# Designing a minibinder against TsaE

The target was the tRNA threonylcarbamoyladenosine biosynthesis protein TsaE from Candidatus Falkowbacteria.

Target sequence: MKSEYKMTTLQDTQRLAEQLAKKLQGGDVIGLIGNLGAGKTTFVQFLAHTLGIKQTVNSPTFNIIKVYAIKNHKSKIKNLIHIDAYRLHSAAELQALGVEEYFVDPHVVTVIEWADRVKKILPKDAMMIKIKLKKNGERIFSATSTALSQPRAFFPLPQSSHGTCLQ

Starting binder: MSEADREYTREELEALSRRPLVDVSPETLRGLLRAARREGVVAEVAHGNAEALAEMIEAARDPEVVAALEAARRNPDSVVVSFDPDRRR

Computed backbone of the complex, before any changes:
């Protein structure tokens, strides 16, 4: 199943990230795919902020893994794990660090930038979000599954005049 | 016991915020990252030749830490882990 959204402003992207954050559950894996500058890290920044992370979320282009704590005592999600696969030689490097244990942890949400580079280790129900930057400045967010399994049904139709769900 | 099973304390992780670790085994990294999750500590793992090490070197004041980070920068296979614990905010 595939959902497409046109984003013309930063606020459109923020609203999408906020809606996603409200539906996240422990063990959820989000893979982000898009060229350098497409907006992957900006999306993660909005997601993290909505989850209550107060630390600065930097681009991890040269980093491998960043572990964030969520201090909200009422949240079941206790950690956001932010992975950037851009400079990895293989998915085996992530496996050696035990990242697959995050995928089954009821308190962890994992977000992976450049997720196509490590697709073979991702769970079948991982949500893959492709971000394409158009020449006119619009971004197209497309959500699909890595294993043809349906993404969790949590991308509601955007309410903004610019966020349009395309079938 | 394996390094992945070691139970690092919050105080140990806070001490590591001042002295990033270079080239620890993947097994040790797994244990450290597991402890960071348990203790609510921010952790970062970076490649040795990453531009992020330049920021760590600039921020470091201890000459021994600077020397270790500079050595890691010269080895693209090096891995550096650092921690930014809750500073008693």
């Amino acid at each position: 199943m595939k959902s497409e959204y046109k984003m013309t402003t930063l606020q459109d992207t923020q609203r999408l990230a906020e809606q996603l954050a409200k539906k996240l559950q422990g063990g959820d894996v989000i893979g982000l795919i898009g060229n350098l500058g497409a907006g992957k890290t900006t999306f993660v920044q909005f997601l993290a902020h909505t989850l209550g992370i107060k630390q600065t979320v930097n681009s991890p282009t040269f980093n491998i893994i960043k572990v964030y704590a969520i201090k909200n005592h009422k949240s079941k999600i206790k950690n956001l794990i932010h992975i950037d696969a851009y400079r990895l030689h293989s998915a085996a490097e992530l496996q050696a660090l035990g990242v697959e244990e995050y995928f089954v942890d009821p308190h962890v949400v994992t977000v992976i930038e450049w997720a196509d580079r490590v697709k073979k280790i991702l769970p079948k129900d991982a949500m893959m979000i492709k971000i394409k930057l158009k020449k006119n400045g619009e971004r197209i967010f497309s959500a699909t599954s890595t294993a043809l399994s349906q993404p969790r049904a949590f991308f509601p139709l955007p309410q903004s005049s610019h966020g349009t769900c395309l079938q | 016991m394996s390094e992945a099973d070691r139970e690092y304390t919050r105080e140990e992780l806070e001490a590591l915020s001042r002295r990033p670790l270079v080239d620890v085994s993947p097994e040790t990294l797994r244990g450290l990252l597991r402890a960071a999750r348990r203790e609510g500590v921010v952790a970062e793992v970076a490649h040795g030749n990453a531009e992020a090490l330049a920021e760590m070197i600039e921020a470091a004041r201890d000459p021994e830490v600077v020397a270790a980070l500079e050595a890691a920068r010269r080895n693209p296979d090096s891995v550096v882990v650092s921690f930014d614990p809750d500073r008693r905010r």

Every structure and binding outcome here was computed rather than measured.

Trial 1. L33V and V45I were made together. The binder's Leu33 had grazed the target's Ile65, Val67 and Tyr102, while its strand residue Val45 had paired backbones with Ile64 and Ile65 and rested against both. The model predicted greatly impaired binding and could not place the variant reliably. Both replacements were conservative, which suggested a closely fitted hydrophobic patch, though neither could be blamed individually. The starting design remained the incumbent.

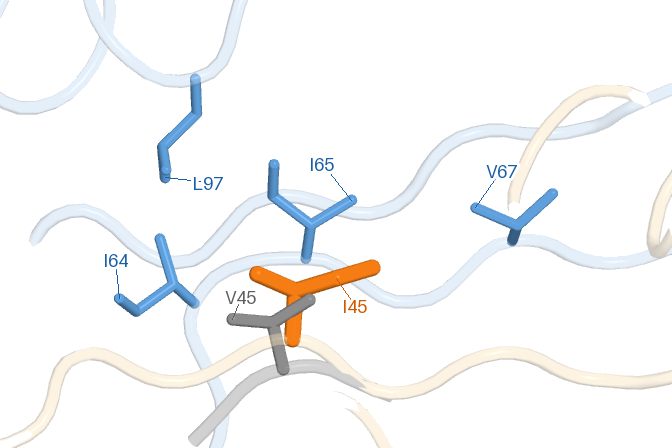
V45I beside the target's Ile64, Ile65, Val67 and Leu97, with the old side chain gray, the new one orange and target residues blue. Throughout, dashed lines are the polar contacts of just the one model drawn; the description keeps to bonds found in a majority of the models.

Trial 2. E51D and E64D each shortened an acidic side chain on the binder. Glu51 had leaned on the target's Phe62, and Glu64 had no lasting contact. The variant was predicted to be less able to bind, and its position on the target became uncertain. Aspartate has less reach and suits helices less well than glutamate, so either replacement might have been responsible. Both were dropped.

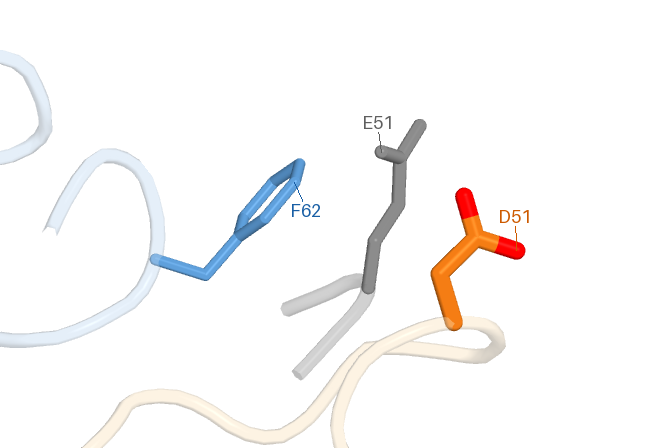
E51D near the target's Phe62.

Trial 3. V42S put a small polar residue in the binder's strand, where Val42 had sat against the target's Gln55 and Lys66. The predicted change in binding was negligible. Ser42 hydrogen-bonded to Gln55 and to the backbone of Ala69, perhaps making up for the lost packing. The incumbent kept its valine.

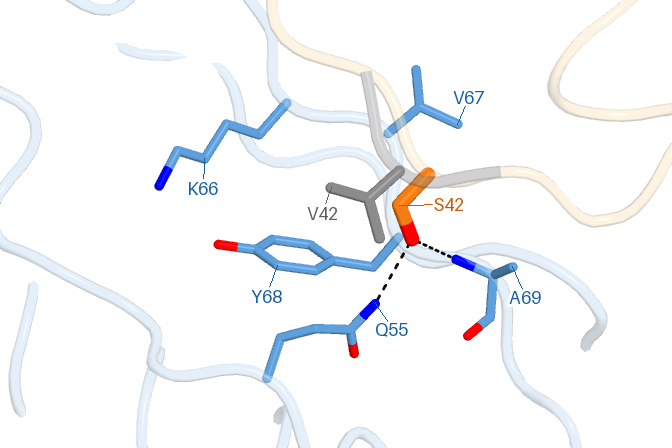
V42S with the target's Gln55, Lys66, Val67, Tyr68 and Ala69.

Trial 4. E39K reversed a charge in the binder's second helix, at a residue with no regular contact with the target. In the model, this left the binder much worse at binding, with no dependable bound structure. The contacts offered no explanation, and Glu39 stayed.

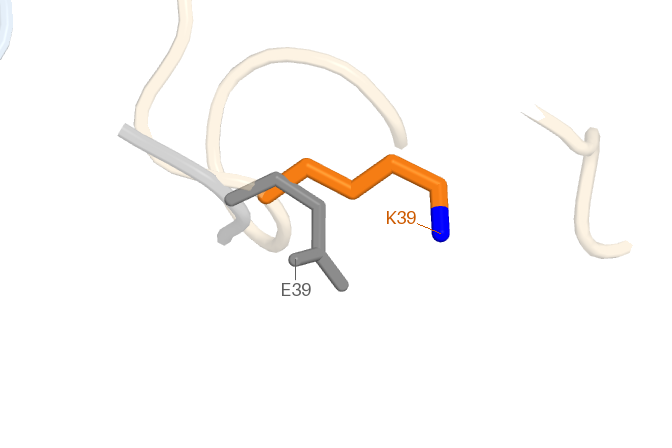
E39K, with no target residue close enough to be drawn.

Trial 5. M56R replaced a methionine in the binder's third helix that had not consistently touched the target. Modelled binding improved greatly. Arg56 lay against the target's Phe62, while the binder's Glu51 came away from that ring. Arginine's long chain and flat, charged tip both suit an aromatic face, which probably explained the gain. This variant became the incumbent.

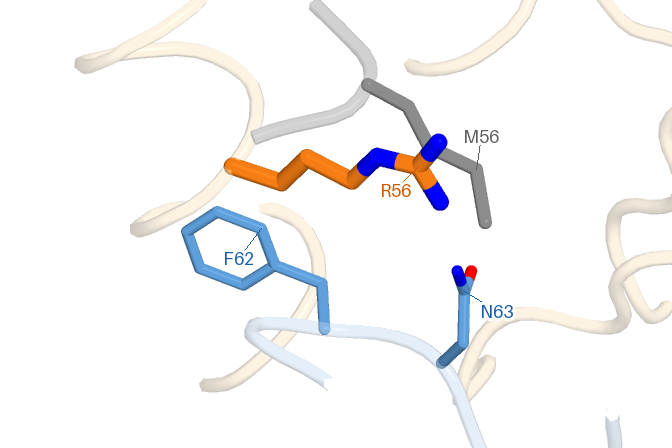
M56R by the target's Phe62 and Asn63, with the old binder laid onto the new pose.

Trial 6. P26K changed a residue in the binder's second helix that now only brushed the target's Ala96 and Leu97. The variant was predicted to be better able to bind. Lys26 settled against Leu97, although the binder's Leu29 lost its hold there. Elsewhere, the binder's Glu44 formed a salt bridge with Lys66 and its Ala52 met Arg87. Lysine's hydrocarbon stem probably supplied useful reach to the leucine while leaving the charge in water. P26K joined M56R in the incumbent.

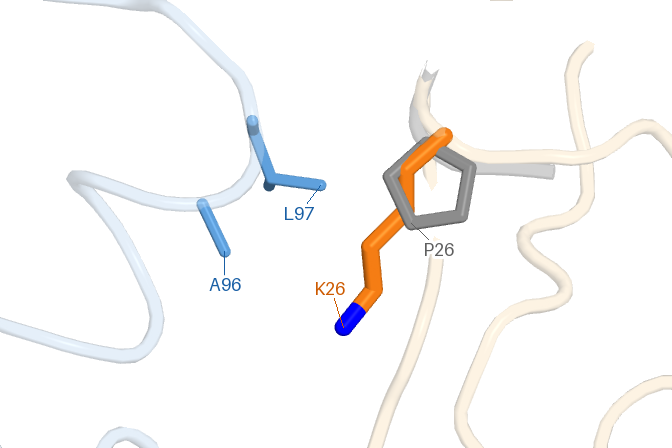
P26K next to the target's Ala96 and Leu97.

Trial 7. A46V and R56A were combined. The binder's Ala46 had been in faint contact with the target's Phe62, Asn63 and Ile64, and Arg56 had rested on Phe62. The predicted change was a large decrease in binding. Val46 pressed against Asn63, Ala56 made no stable contact, and the binder's Ala52 and Glu55 lost touch with Arg87 and Phe62, respectively. The third helix seemed to have loosened, but this trial could not divide the blame. Neither replacement was kept.

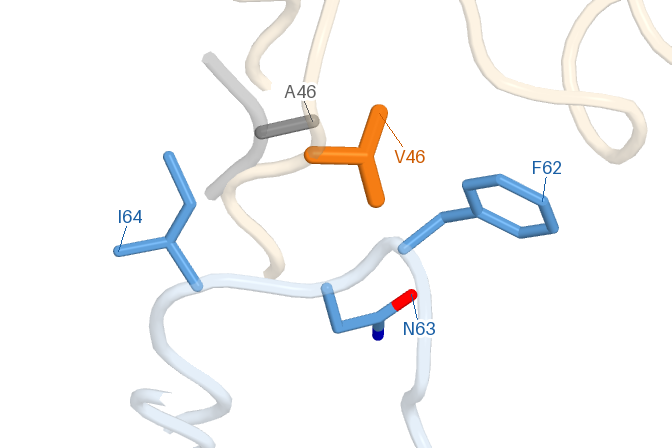
A46V beside the target's Phe62, Asn63 and Ile64.

Trial 8. R30L and V42Y altered the binder's second helix and its strand. Arg30 had lain across the target's Leu97 and Gly98, and Val42 against Gln55. In the model, the pair left the binder far worse at binding, and no trustworthy arrangement emerged. Leucine may have lacked arginine's reach, or tyrosine may have crowded the strand. The incumbent stood.

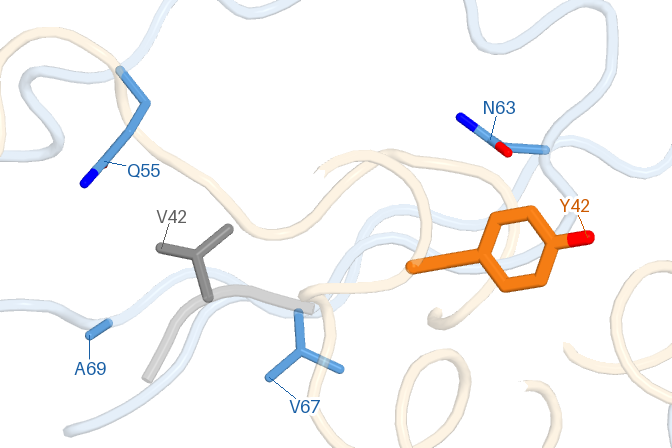
V42Y near the target's Gln55, Asn63, Val67 and Ala69, with the variant laid onto the earlier design's pose.

Trial 9. A46V was tried alone, again replacing the alanine that skimmed the target's Phe62, Asn63 and Ile64. The model indicated severely impaired binding. Val46 met Phe62, but the third helix lost the same contacts through Ala52 and Glu55 as in trial 7, and the binder's Arg37 lost its salt bridge to Asp105. The branched side chain probably acted as a wedge, and could have accounted for the earlier loss even without R56A. Ala46 was retained.

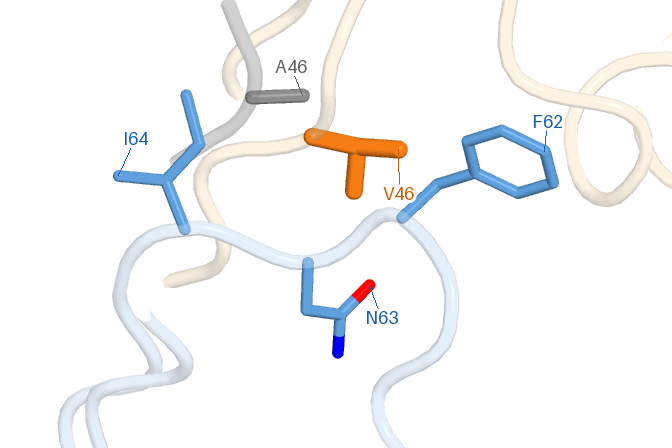
A46V on its own, with the target's Phe62, Asn63 and Ile64.

Trial 10. V42N placed an amide where the binder's valine had touched the target's Gln55. The variant was predicted to be less able to bind. Asn42 hydrogen-bonded to the backbone of Ala69 but, unlike serine, not to Gln55. The Glu44 salt bridge to Lys66 and the packing of Arg56 on Phe62 also disappeared, so the new bond apparently did not repay what was lost. The incumbent was unchanged.

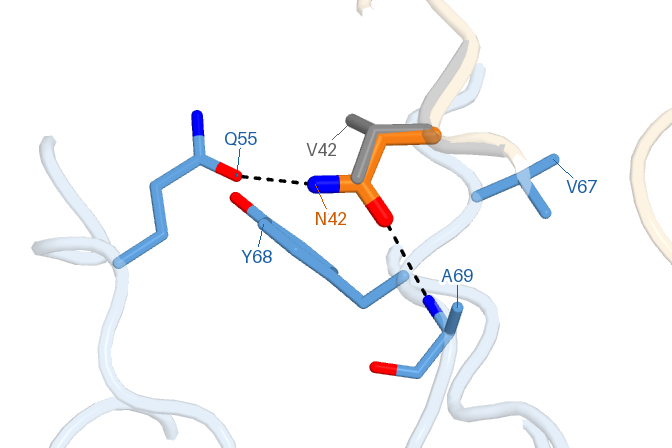
V42N among the target's Gln55, Val67, Tyr68 and Ala69.

Trial 11. R34N and E44M removed charges from the binder. Arg34 had formed a salt bridge with the target's Glu101, while Glu44 had formed one with Lys66 and hydrogen-bonded to Asn63. Predicted binding fell sharply, and the model could not settle on a complex. Losing complementary charges was a plausible cause, though the separate costs were unknown. Both replacements were discarded.

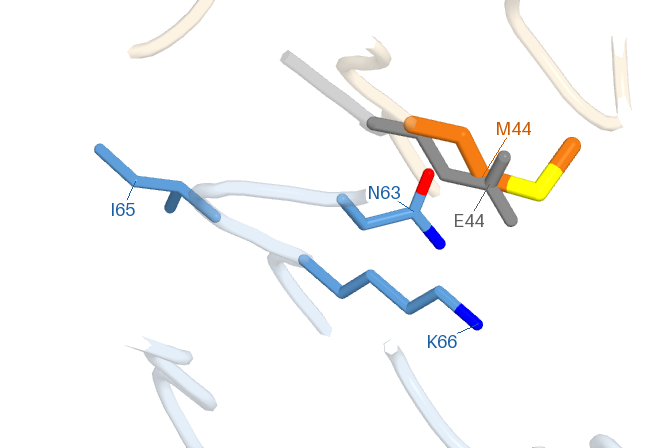
E44M near the target's Asn63, Ile65 and Lys66.

Trial 12. V42Q offered a longer amide in place of the binder's valine beside the target's Gln55. In the model, it left the binder worse at binding. Gln42 touched Gln55 and Tyr68, but the binder shifted, gaining a hydrogen bond from His47 to Glu93 while losing the contacts of Lys26 with Leu97 and Glu44 with Lys66. Accommodating the longer side chain may have pulled the rest out of position. Val42 stayed.

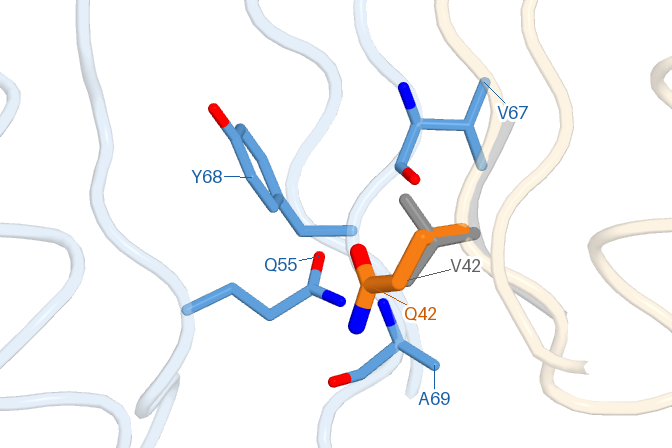
V42Q with the target's Gln55, Val67, Tyr68 and Ala69.

Trial 13. V79A trimmed a residue in the binder's third strand that had only just reached the target's Leu97. The model predicted heavily impaired binding and gave no reliable placement. So light a contact hardly explained this, and the valine may instead have supported the binder's own fold. The replacement was rejected.

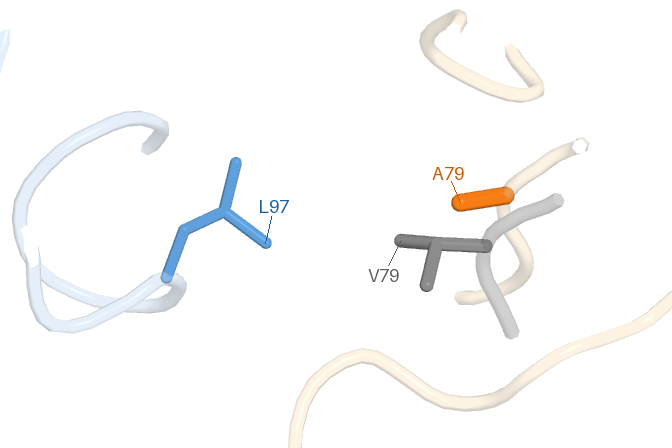
V79A near the target's Leu97.

Trial 14. V42N was paired with G48P. The binder's Val42 had rested on the target's Gln55, and Gly48, in the loop after the strand, had no persistent contact. The variant was predicted to be better able to bind. Asn42 again bonded to the Ala69 backbone, Pro48 packed against Ile64, and the binder's Arg56 gained a hydrogen bond to Asn63. Since V42N alone had fared worse on the same incumbent, the proline appeared to make the difference, perhaps by stiffening the loop as well as covering Ile64. It was not tested without Asn42, and both entered the new incumbent.

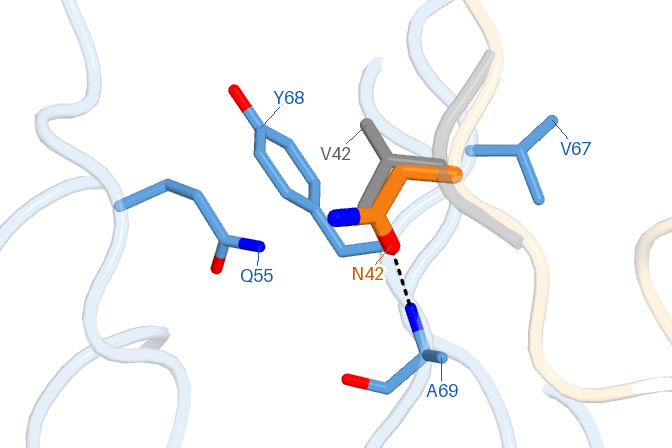
V42N, made here alongside G48P, with the target's Gln55, Val67, Tyr68 and Ala69.

Trial 15. L29S and V45W shrank one hydrophobic binder residue and enlarged another. Leu29 had lightly touched the target's Leu97, and Val45 had paired with and packed against Ile64 and Ile65. The computed change in binding was a steep decrease. Ser29 still grazed Leu97, and Trp45 kept the backbone bonds but lost its packing on Ile64. The binder's Ala43 also stopped packing on Val67, and Arg37 lost its salt bridge to Glu101. Tryptophan may have been too bulky, though serine could also have weakened the binder's core. The incumbent held.

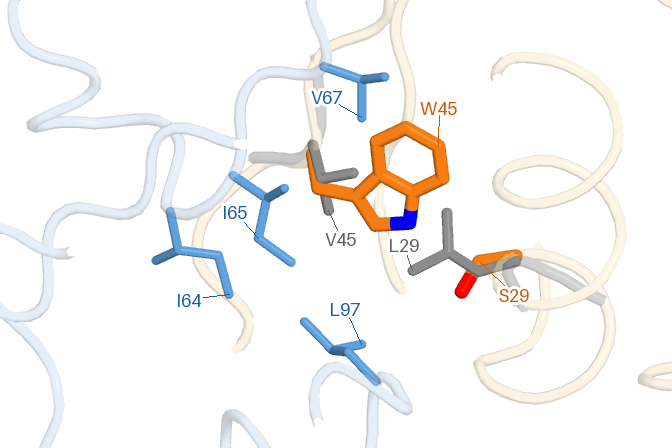
V45W and L29S with the target's Ile64, Ile65, Val67 and Leu97.

Trial 16. K26A cut back the binder's lysine that had lain against the target's Leu97. In the model, this left the binder much worse at binding. Ala26 touched Ala96 instead, and farther away the binder's Pro48 left Ile64 while its Asn49 and Glu55 lost their bonds to Arg87. As in trial 6, reaching Leu97 from this position seemed to help seat the whole binder. Lys26 was kept.

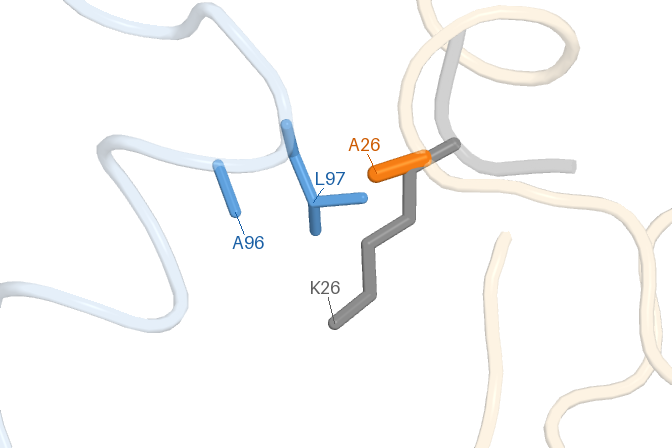
K26A beside the target's Ala96 and Leu97.

The best design overall came from trial 14 and carried P26K, V42N, G48P and M56R. It was predicted to bind far better than the starting design, with a confidently modelled interface.

Final binder: MSEADREYTREELEALSRRPLVDVSKETLRGLLRAARREGVNAEVAHPNAEALAERIEAARDPEVVAALEAARRNPDSVVVSFDPDRRR

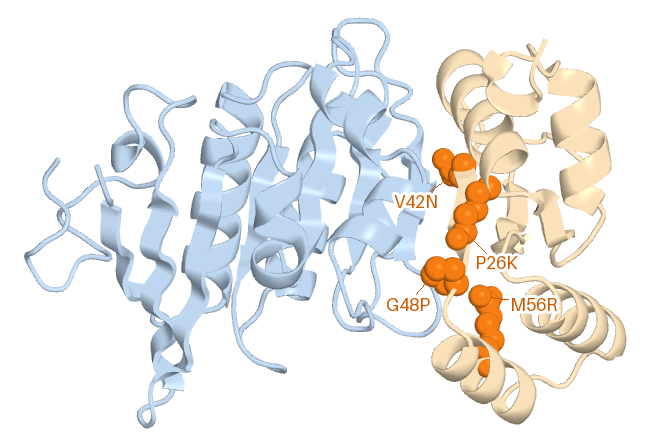
The whole final complex, with the target pale blue, the binder pale orange and the side chains that differ from the start as orange spheres.

Against TsaE, the predictions favored a binder strand paired with the target's Ile64, Ile65 and Val67 through compact side chains: Ala43 and Val45, followed by a small Ala46. Between them, Glu44 supplied a polar partner for Asn63 and lay against Lys66. Position 42 tolerated serine in the starting design, but asparagine came out ahead only alongside Pro48.

Beyond the strand, the favored binder had His47 bonding to the target's backbone at Phe62 and Asn63, Pro48 covering Ile64, and a long Arg56 on Phe62, with Asn49 and Glu55 engaging Arg87. Its second helix presented long, basic side chains, with Lys26 and Arg30 lying on Leu97, Arg34 meeting Glu101, and Arg37 meeting both Glu101 and Asp105.

The predictions disfavored valine at binder position 46, glutamine at 42, and alanine at 26 or 79, as well as lysine at 39 despite its lack of contacts. Enlarging Val45 or removing the charges of Arg34 and Glu44 also looked risky, although those replacements were only tested in pairs.